Shaping a minibinder against a YfbU family protein

The starting design is an 85-residue minibinder that rests its first and fourth helices against a YfbU family protein from the Terrabacteria group. All structures here are computed, so every effect on binding is a prediction rather than a measurement.

Target sequence: MEISKAERLILANQFRILAESNPQDKHLIRAEILERGYEALYNDEIFNLLSEEMDQEEGDFVIDVLSMYRGIDDSYENLQDKQNLSEREITFPGFDGNYETRYYGFTKFFIQDYSRFAEIDERCNGNFNSHRELIPKYRRMLETWNQIPSEERHSMNIEQIQELLNA

Starting binder: MERDAEVRYRYLKDIADRNPGLLEPFLDYMNERYEEKGGRFTLEELDEMIEELLSLEKFEALSEDDRAGIRAQGARIRRKREEER

Predicted complex (target, then binder):
């Protein structure tokens, strides 16, 4: 990753401004690294402050999965006869915190910090770590979900819900 | 606001946000009622407000599916309260 002289100056000045409010953080050291051009420290002290961008398609996928589970939740509560379908079965299981880390992290941020899907947050009691990889299953579920007419997605019958959950 | 009412409020806000032109009227309506109620809603008060909101001409554009979702979340909360008694 490269950084221009103009960017170095801007960032160094920003770090010096930040240091006025938070002098115990590494702001002054980072300002000096940039001002003097100590490139050997750029990765560890400057560029690693930012994560790699999450692909728009990956983020959209998480939102689509959450929208699907909202539809399942609403449909389940609208069923007059739930038969043997349990609340556990319709609870969003999350993503694997170890092997689906970006998806797990975005899900947690989107629900808890960005304040979306509060009813799903409540149903899973704030736990979005599935401890098993679920992305391939969610892709199969979304294929089925996308075939359901949009005007039926919050009032699905039990057969439609079961088809989604068994995809 | 109590936790159940907060969950229900946020669900409705999500619905209003995804329907063009409804978020601002929703917020205006809720804020006006918030001031009238002294800054807190009971779940019962919120339910009455939601029924009134859904009857307004501005909100006639909500689909039957959106309305089904709103009813489902109300039913979910009432069922949960019955289980706690």
């Amino acid at each position: 990753m490269e950084i221009s002289k103009a960017e170095r100056l801007i960032l160094a000045n920003q770090f010096r401004i930040l240091a006025e409010s938070n002098p115990q953080d590494k702001h002054l050291i980072r300002a000096e690294i940039l001002e003097r051009g100590y490139e050997a420290l750029y990765n560890d002290e400057i560029f690693n402050l930012l994560s790699e961008e999450m692909d728009q398609e990956e983020g959209d996928f998480v939102i689509d999965v959450l929208s699907m589970y909202r539809g399942i939740d609403d449909s389940y509560e609208n069923l007059q006869d739930k038969q043997n379908l349990s609340e556990r079965e319709i609870t969003f299981p999350g993503f694997d915190g170890n092997y689906e880390t970006r998806y797990y992290g975005f899900t947690k941020f989107f629900i808890q910090d960005y304040s979306r899907f509060a009813e799903i947050d409540e149903r899973c009691n704030g736990n979005f770590n599935s401890h098993r990889e679920l992305i391939p299953k969610y892709r199969r579920m979304l294929e089925t979900w996308n075939q359901i007419p949009s005007e039926e997605r919050h009032s699905m019958n039990i057969e439609q819900i079961q088809e989604l959950l068994n995809a | 606001m109590e936790r159940d009412a907060e969950v229900r409020y946020r669900y409705l806000k999500d619905i209003a946000d995804r329907n063009p032109g409804l978020l601002e009227p929703f917020l205006d309506y809720m804020n006006e009622r918030y001031e009238e109620k002294g800054g807190r809603f009971t779940l019962e008060e919120l339910d009455e407000m939601i029924e009134e909101l859904l009857s307004l001409e501005k909100f006639e554009a909500l689909s039957e599916d959106d309305r089904a979702g709103i009813r489902a979340q109300g039913a979910r909360i009432r069922r949960k309260r019955e289980e706690e008694r």

The site is largely helical and rich in acidic residues. On binder helix 1, V7 and R10 lie against target A118, Y11 hydrogen-bonds to target D74, and D14 forms salt bridges with target R70 and R116. On helix 4, D65 sits by target H154, Q73 hydrogen-bonds to target D74, and R76 and R79 pair with target glutamates. Each mutant is compared with the reference, the best design so far, beginning with this one. Substitutions always refer to the binder.

1. What does R8Y do on helix 1? Result: The mutant is predicted to bind far worse. Binder R8 has no lasting contact with the target, yet with tyrosine there the binder finds no reliable placement. The contacts do not explain the loss.

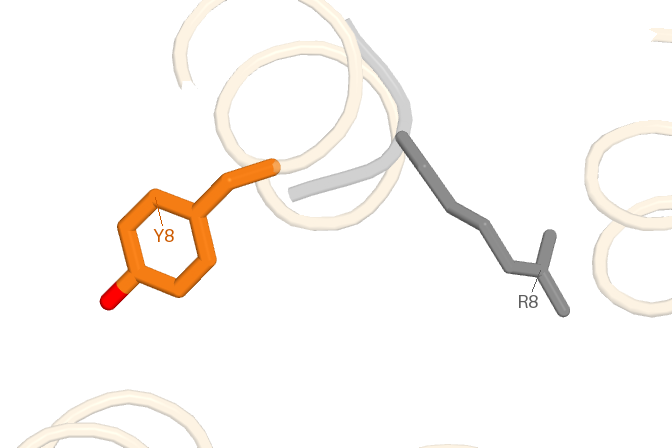
R8Y on the reference pose, with the old side chain gray and the new one orange; target residues, blue in other close-ups, are too distant to appear. Here and below, any dashes link polar atoms that lie close in one sampled model; the description keeps to bonds found in a majority of the models.

2. How does D17F, farther along that helix, fare? Result: Predicted binding is much worse. Binder D17 only grazes target R116, and the mutant has no dependable pose. An acid may suit that positive neighbor better than a bulky, uncharged ring does.

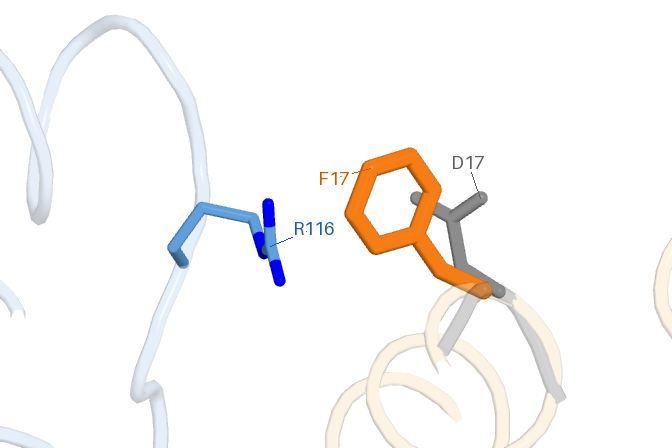
D17F on the reference pose, beside target R116.

3. What happens with R18S, A72G and R76Y together? Result: This combination is predicted to bind far worse, and its placement is uncertain. In the reference, binder R18 brushes target H154, A72 rests on target D74, and R76 forms a salt bridge with target E122 and a hydrogen bond to the target's E119 backbone. Losing R76's charge could hurt, as could a helix-loosening glycine, but the effects cannot be separated.

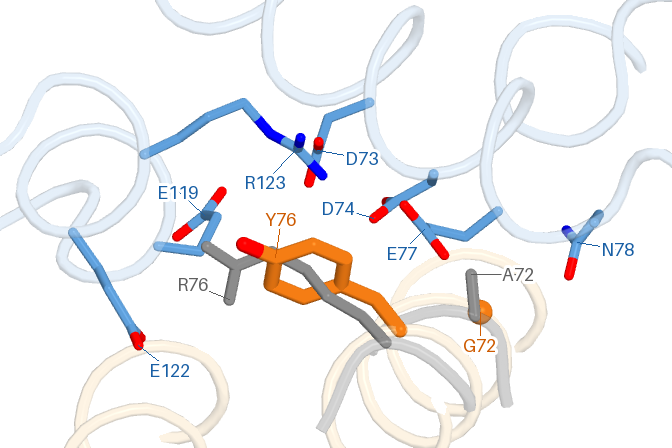
R76Y and A72G among target D73, D74, E77, N78, E119, E122 and R123.

4. What about R3L, D17E and A68D? Result: Modeled binding is far worse. Binder R3 and D17 lightly touch target E122 and R116, respectively, while the backbone of A68 hydrogen-bonds to target N78. The mutant gives no trustworthy pose to inspect. Removing a positive charge and adding a negative one may be unfavorable against this acidic surface.

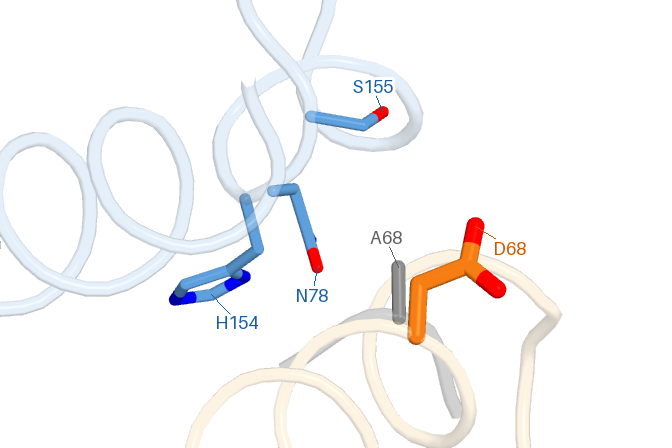
A68D on the reference pose, near target N78, H154 and S155.

5. How does R79M on helix 4 change things? Result: The mutant is predicted to bind better and becomes the reference. Binder R79 forms salt bridges with target E77 and E87, but also sits near the positive target R123. Methionine instead leans against target N78, and the pose shifts. Binder Y11 gains a hydrogen bond to target H154 and binder A68 meets the same histidine, while binder D14 loses its salt bridge to target R116. Relief of repulsion, the new seating or both may outweigh the lost charge pairs.

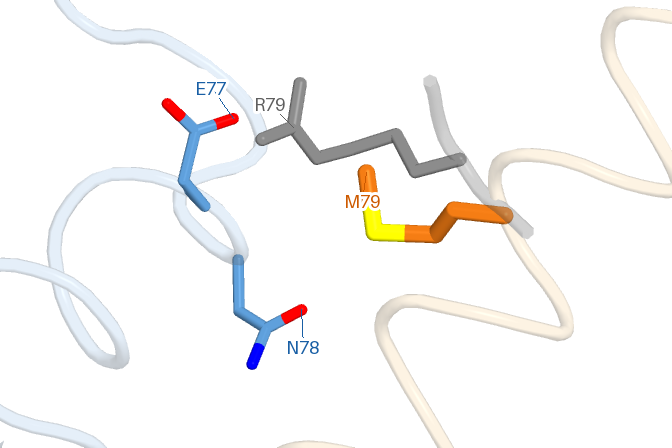
R79M with target E77 and N78, the old binder overlaid on the new pose.

6. With M79 in place, what do R8Y, R18S and A68E do? Result: Predicted binding is better, and all three substitutions carry forward. Binder R18 lies near the like-charged target R70, whereas S18 hydrogen-bonds to target R116, a plausible benefit. Binder E68 touches target E151 and H154 as alanine did, and Y8 makes no persistent contact. Elsewhere, binder M1 settles against target E87, E122 and R123, and Y11 loses its bond to target H154. No single substitution can take the credit. R8Y and R18S both appeared in much poorer mutants, so their surroundings seem to matter.

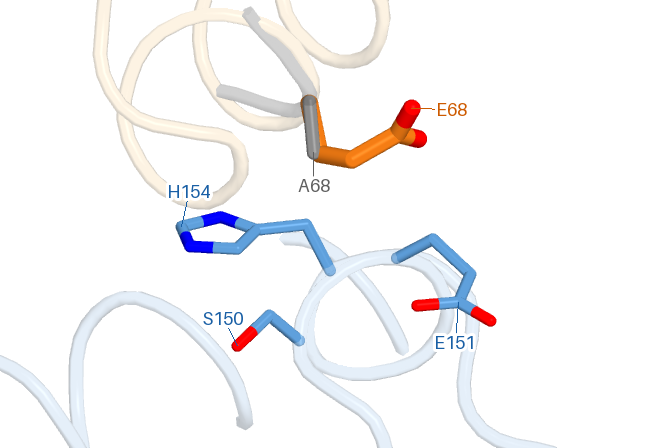
A68E beside target S150, E151 and H154.

7. What follows from R3K, R10I and E64N? Result: The mutant is expected to bind much worse. Binder R3, which now forms a salt bridge with target D73 and lies against E119, gives way to a lysine paired with target E122. Binder I10 keeps the contact with target A118, and N64 hydrogen-bonds to target S150, but M1 loses its hold. Disruption of the binder's N-terminus is a plausible cause, though not an isolated one.

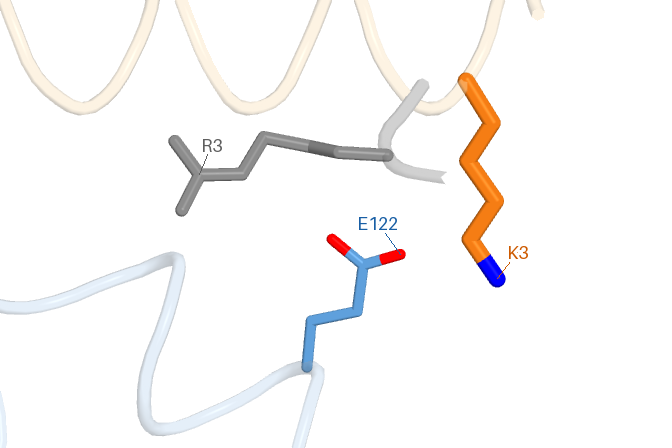
R3K with target E122, the old binder overlaid on the new pose.

8. What does R3A do alone? Result: It makes predicted binding far worse. Alanine cannot reproduce arginine's salt bridge to target D73 and has little reach toward target E119, and no convincing pose emerges. This suggests that R3, although in a loop, helps anchor the binder.

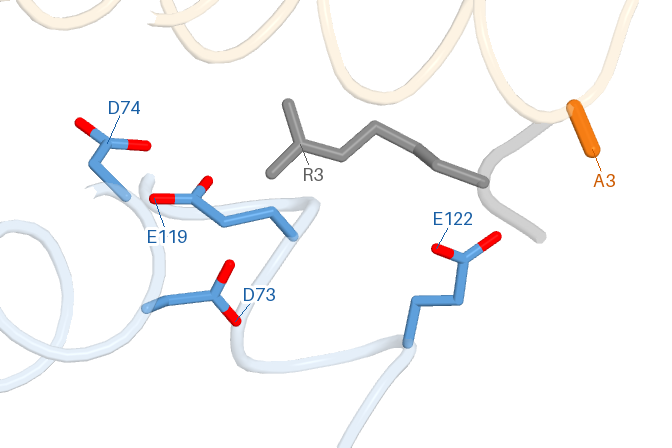
R3A on the reference pose, with target D73, D74, E119, and E122.

9. How does helix 4 respond to G69N? Result: The binder is predicted to bind far worse. Its G69 just skims target D74 and H154, and with asparagine the placement becomes uncertain. There may be too little room here for that side chain.

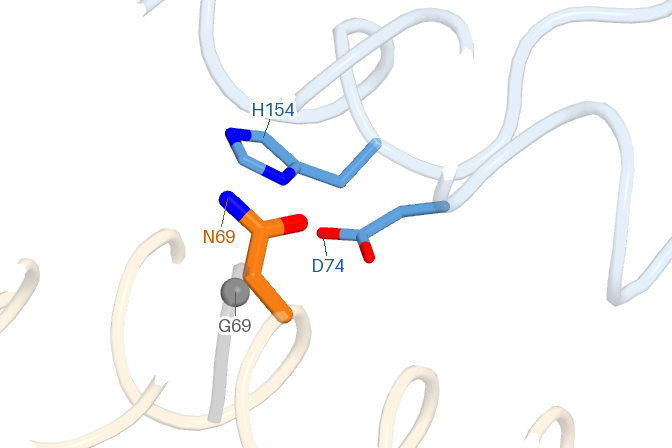
G69N on the reference pose, near target D74 and H154.

10. What comes of Y11F, K37R and R85Q? Result: Computed binding is much worse, with no settled pose. Binder Y11 nestles against target R70, D74 and E119 and hydrogen-bonds to D74. Phenylalanine keeps the ring but lacks the hydroxyl. Since binder K37 and R85 make no regular target contact, Y11F is the leading suspect.

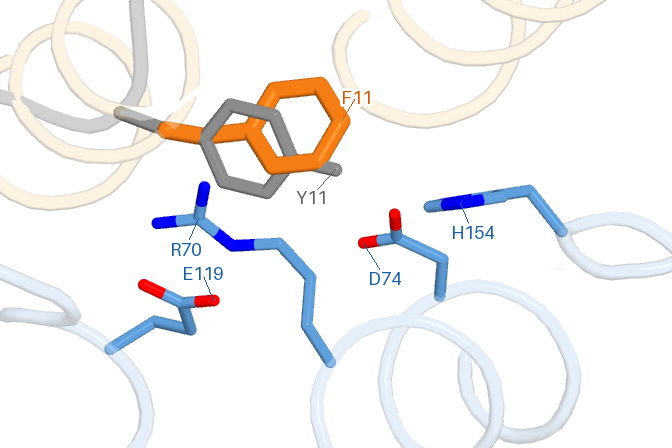
Y11F on the reference pose, among target R70, D74, E119 and H154.

11. What is the effect of V7A? Result: This mutant is predicted to bind far worse. Binder V7 fits against target A118 and E119, while alanine keeps no stable contact. Binder R3 also slips off target E119, and D4 loses a backbone hydrogen bond to target E122. A new salt bridge from binder D65 to target R153 does not compensate. Valine's branched bulk appears to help seat this end of the helix.

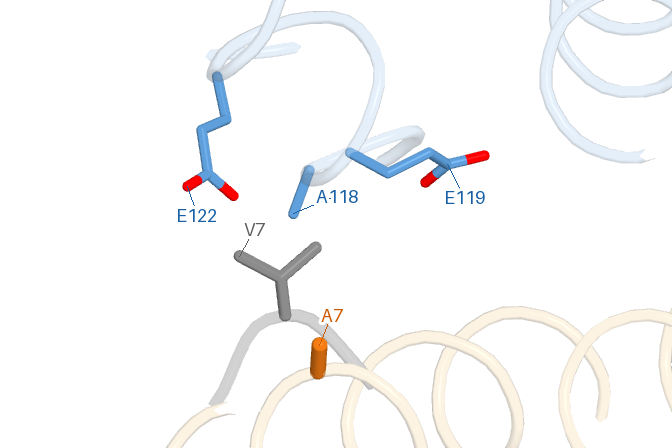
V7A with target A118, E119 and E122.

12. How do R3Y, D14T and A72L fare together? Result: Far worse binding is predicted, and the pose is unresolved. The substitutions remove the charges that pair binder R3 with target D73 and binder D14 with target R70 and R116, the last of these restored in the current reference. Leucine may also crowd target D74, where binder A72 sits. Any of these could contribute.

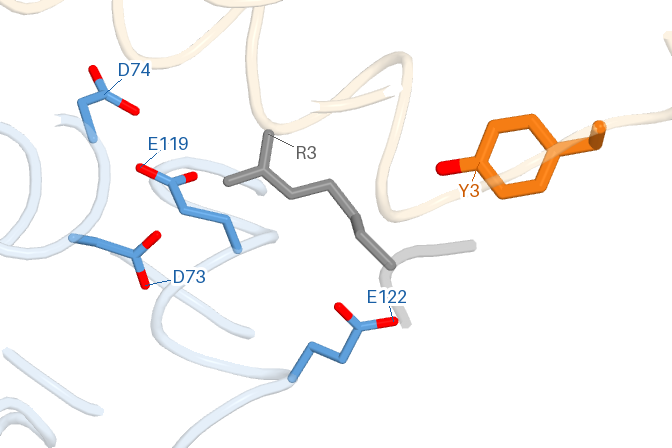
R3Y on the reference pose, with target D73, D74, E119 and E122.

13. And D14Q, D65T and A72L? Result: The model has this mutant binding much worse, without a reliable placement. Glutamine cannot replace binder D14's salt bridges to the target arginines, threonine may disturb D65's hydrogen bond to target H154, and leucine again adds bulk by target D74. Their shares of the loss are unknown.

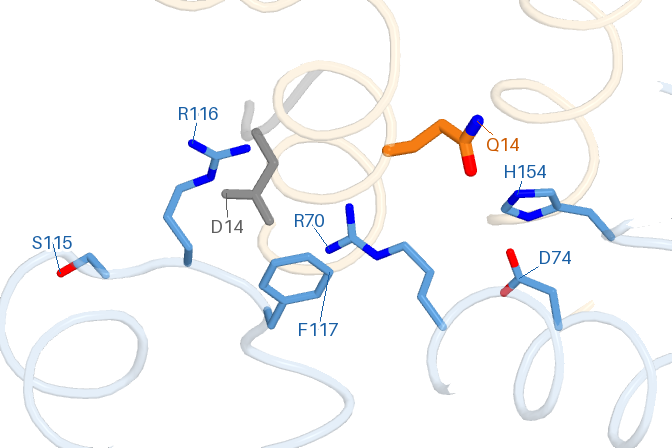
D14Q on the reference pose, with target residues including R70, R116 and F117.

14. What happens when V7A, Y11F and F59L are combined? Result: Predicted binding is far worse, and no clear pose remains. Binder V7 and Y11 both touch target E119 in the reference, while F59 has no consistent target contact. V7A is damaging alone, so this says little more about the tyrosine hydroxyl.

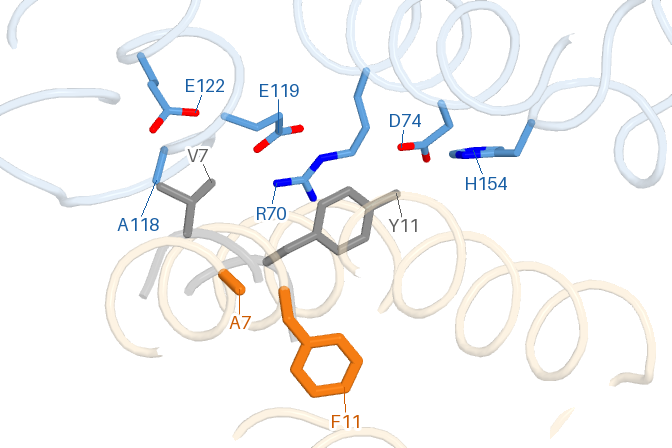
Y11F and V7A on the reference pose, with target residues including R70, D74, A118 and E119.

15. How does R3H compare with the reference? Result: It is predicted to bind much worse. Histidine hydrogen-bonds to target E122 in place of arginine's salt bridge to target D73, and binder M1 loses target E87, E122 and R123. The pattern echoes the lysine mutant and suggests that both arginine's reach and its charged tip matter.

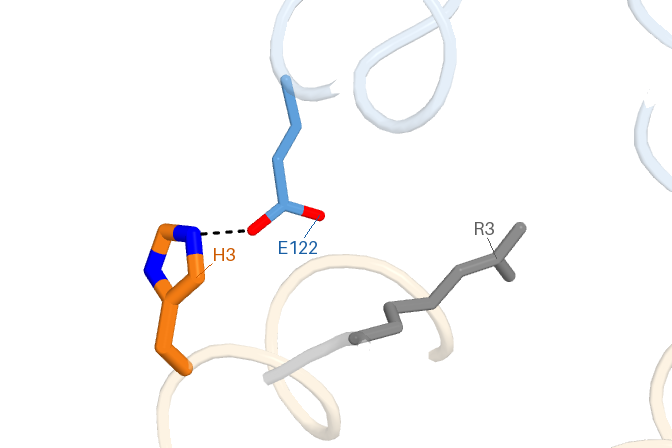
R3H with target E122, the old binder overlaid on the new pose.

16. What do Y11F, E68Q and A75V produce? Result: The mutant is expected to bind far worse and cannot be placed with confidence. Binder Y11 loses the hydroxyl suited to target D74, E68 loses its charge beside target E151 and H154, and A75 grows where it brushes target N78. Every mutant containing Y11F has fared badly, but always with other substitutions present.

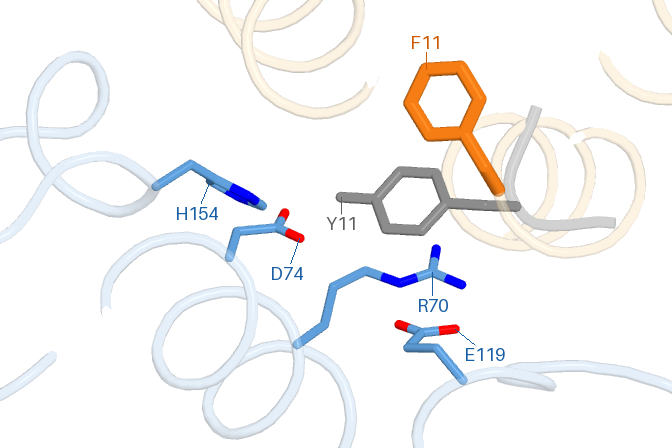
Y11F on the reference pose, beside target R70, D74, E119 and H154.

17. Where do S18D, E64Y and D65T lead? Result: Modeled binding is much worse, with no credible pose. In the reference, binder S18 hydrogen-bonds to target R116, E64 lies against target S150 and E151, and D65 hydrogen-bonds to target H154. Disturbed hydrogen bonds or the larger ring could be responsible.

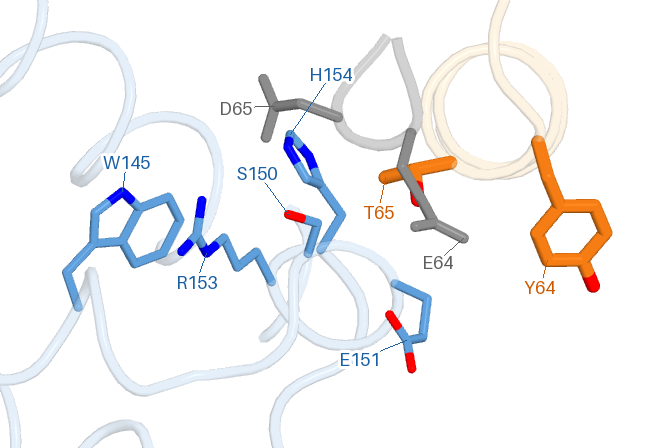
E64Y and D65T on the reference pose, with target W145, S150, E151, R153 and H154.

The best design overall is mutant 6, which carries R8Y, R18S, A68E and R79M. It is predicted to bind far better than the start, with a confidently modeled interface.

Final binder: MERDAEVYYRYLKDIADSNPGLLEPFLDYMNERYEEKGGRFTLEELDEMIEELLSLEKFEALSEDDREGIRAQGARIRMKREEER

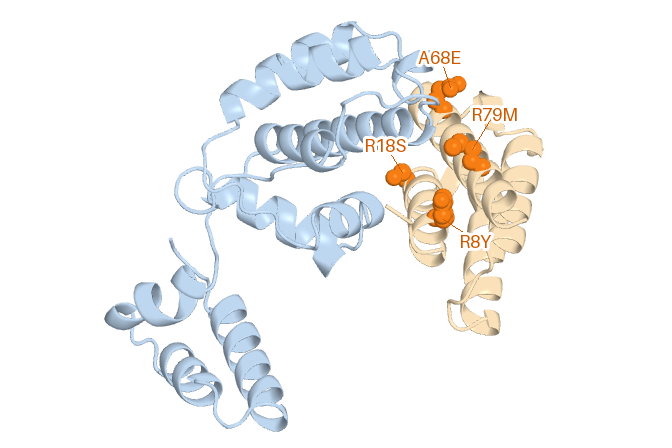
The final complex, with the target pale blue, the binder pale orange and side chains that differ from the start as orange spheres.

So what does this target want from a binder? The predictions most clearly favor arginine at binder position 3 to reach target D73, valine at 7 against target A118 and E119, and glycine at 69 near target D74 and H154. Single substitutions support each. Combined substitutions suggest, less firmly, keeping binder Y11 for its hydrogen bond to target D74, an acidic D14 for target R70 and R116, D65 for target H154, a small A72 over target D74, and a positive R76, which ends up paired with target D73.

The favored design also has uncharged serine at 18 and methionine at 79, where binder arginines once sat near target arginines. Even on this acidic surface, then, the predictions favor positive charge only in selected places. They argue against replacing binder R3, shrinking V7 or adding bulk where helix 4 passes close to target D74.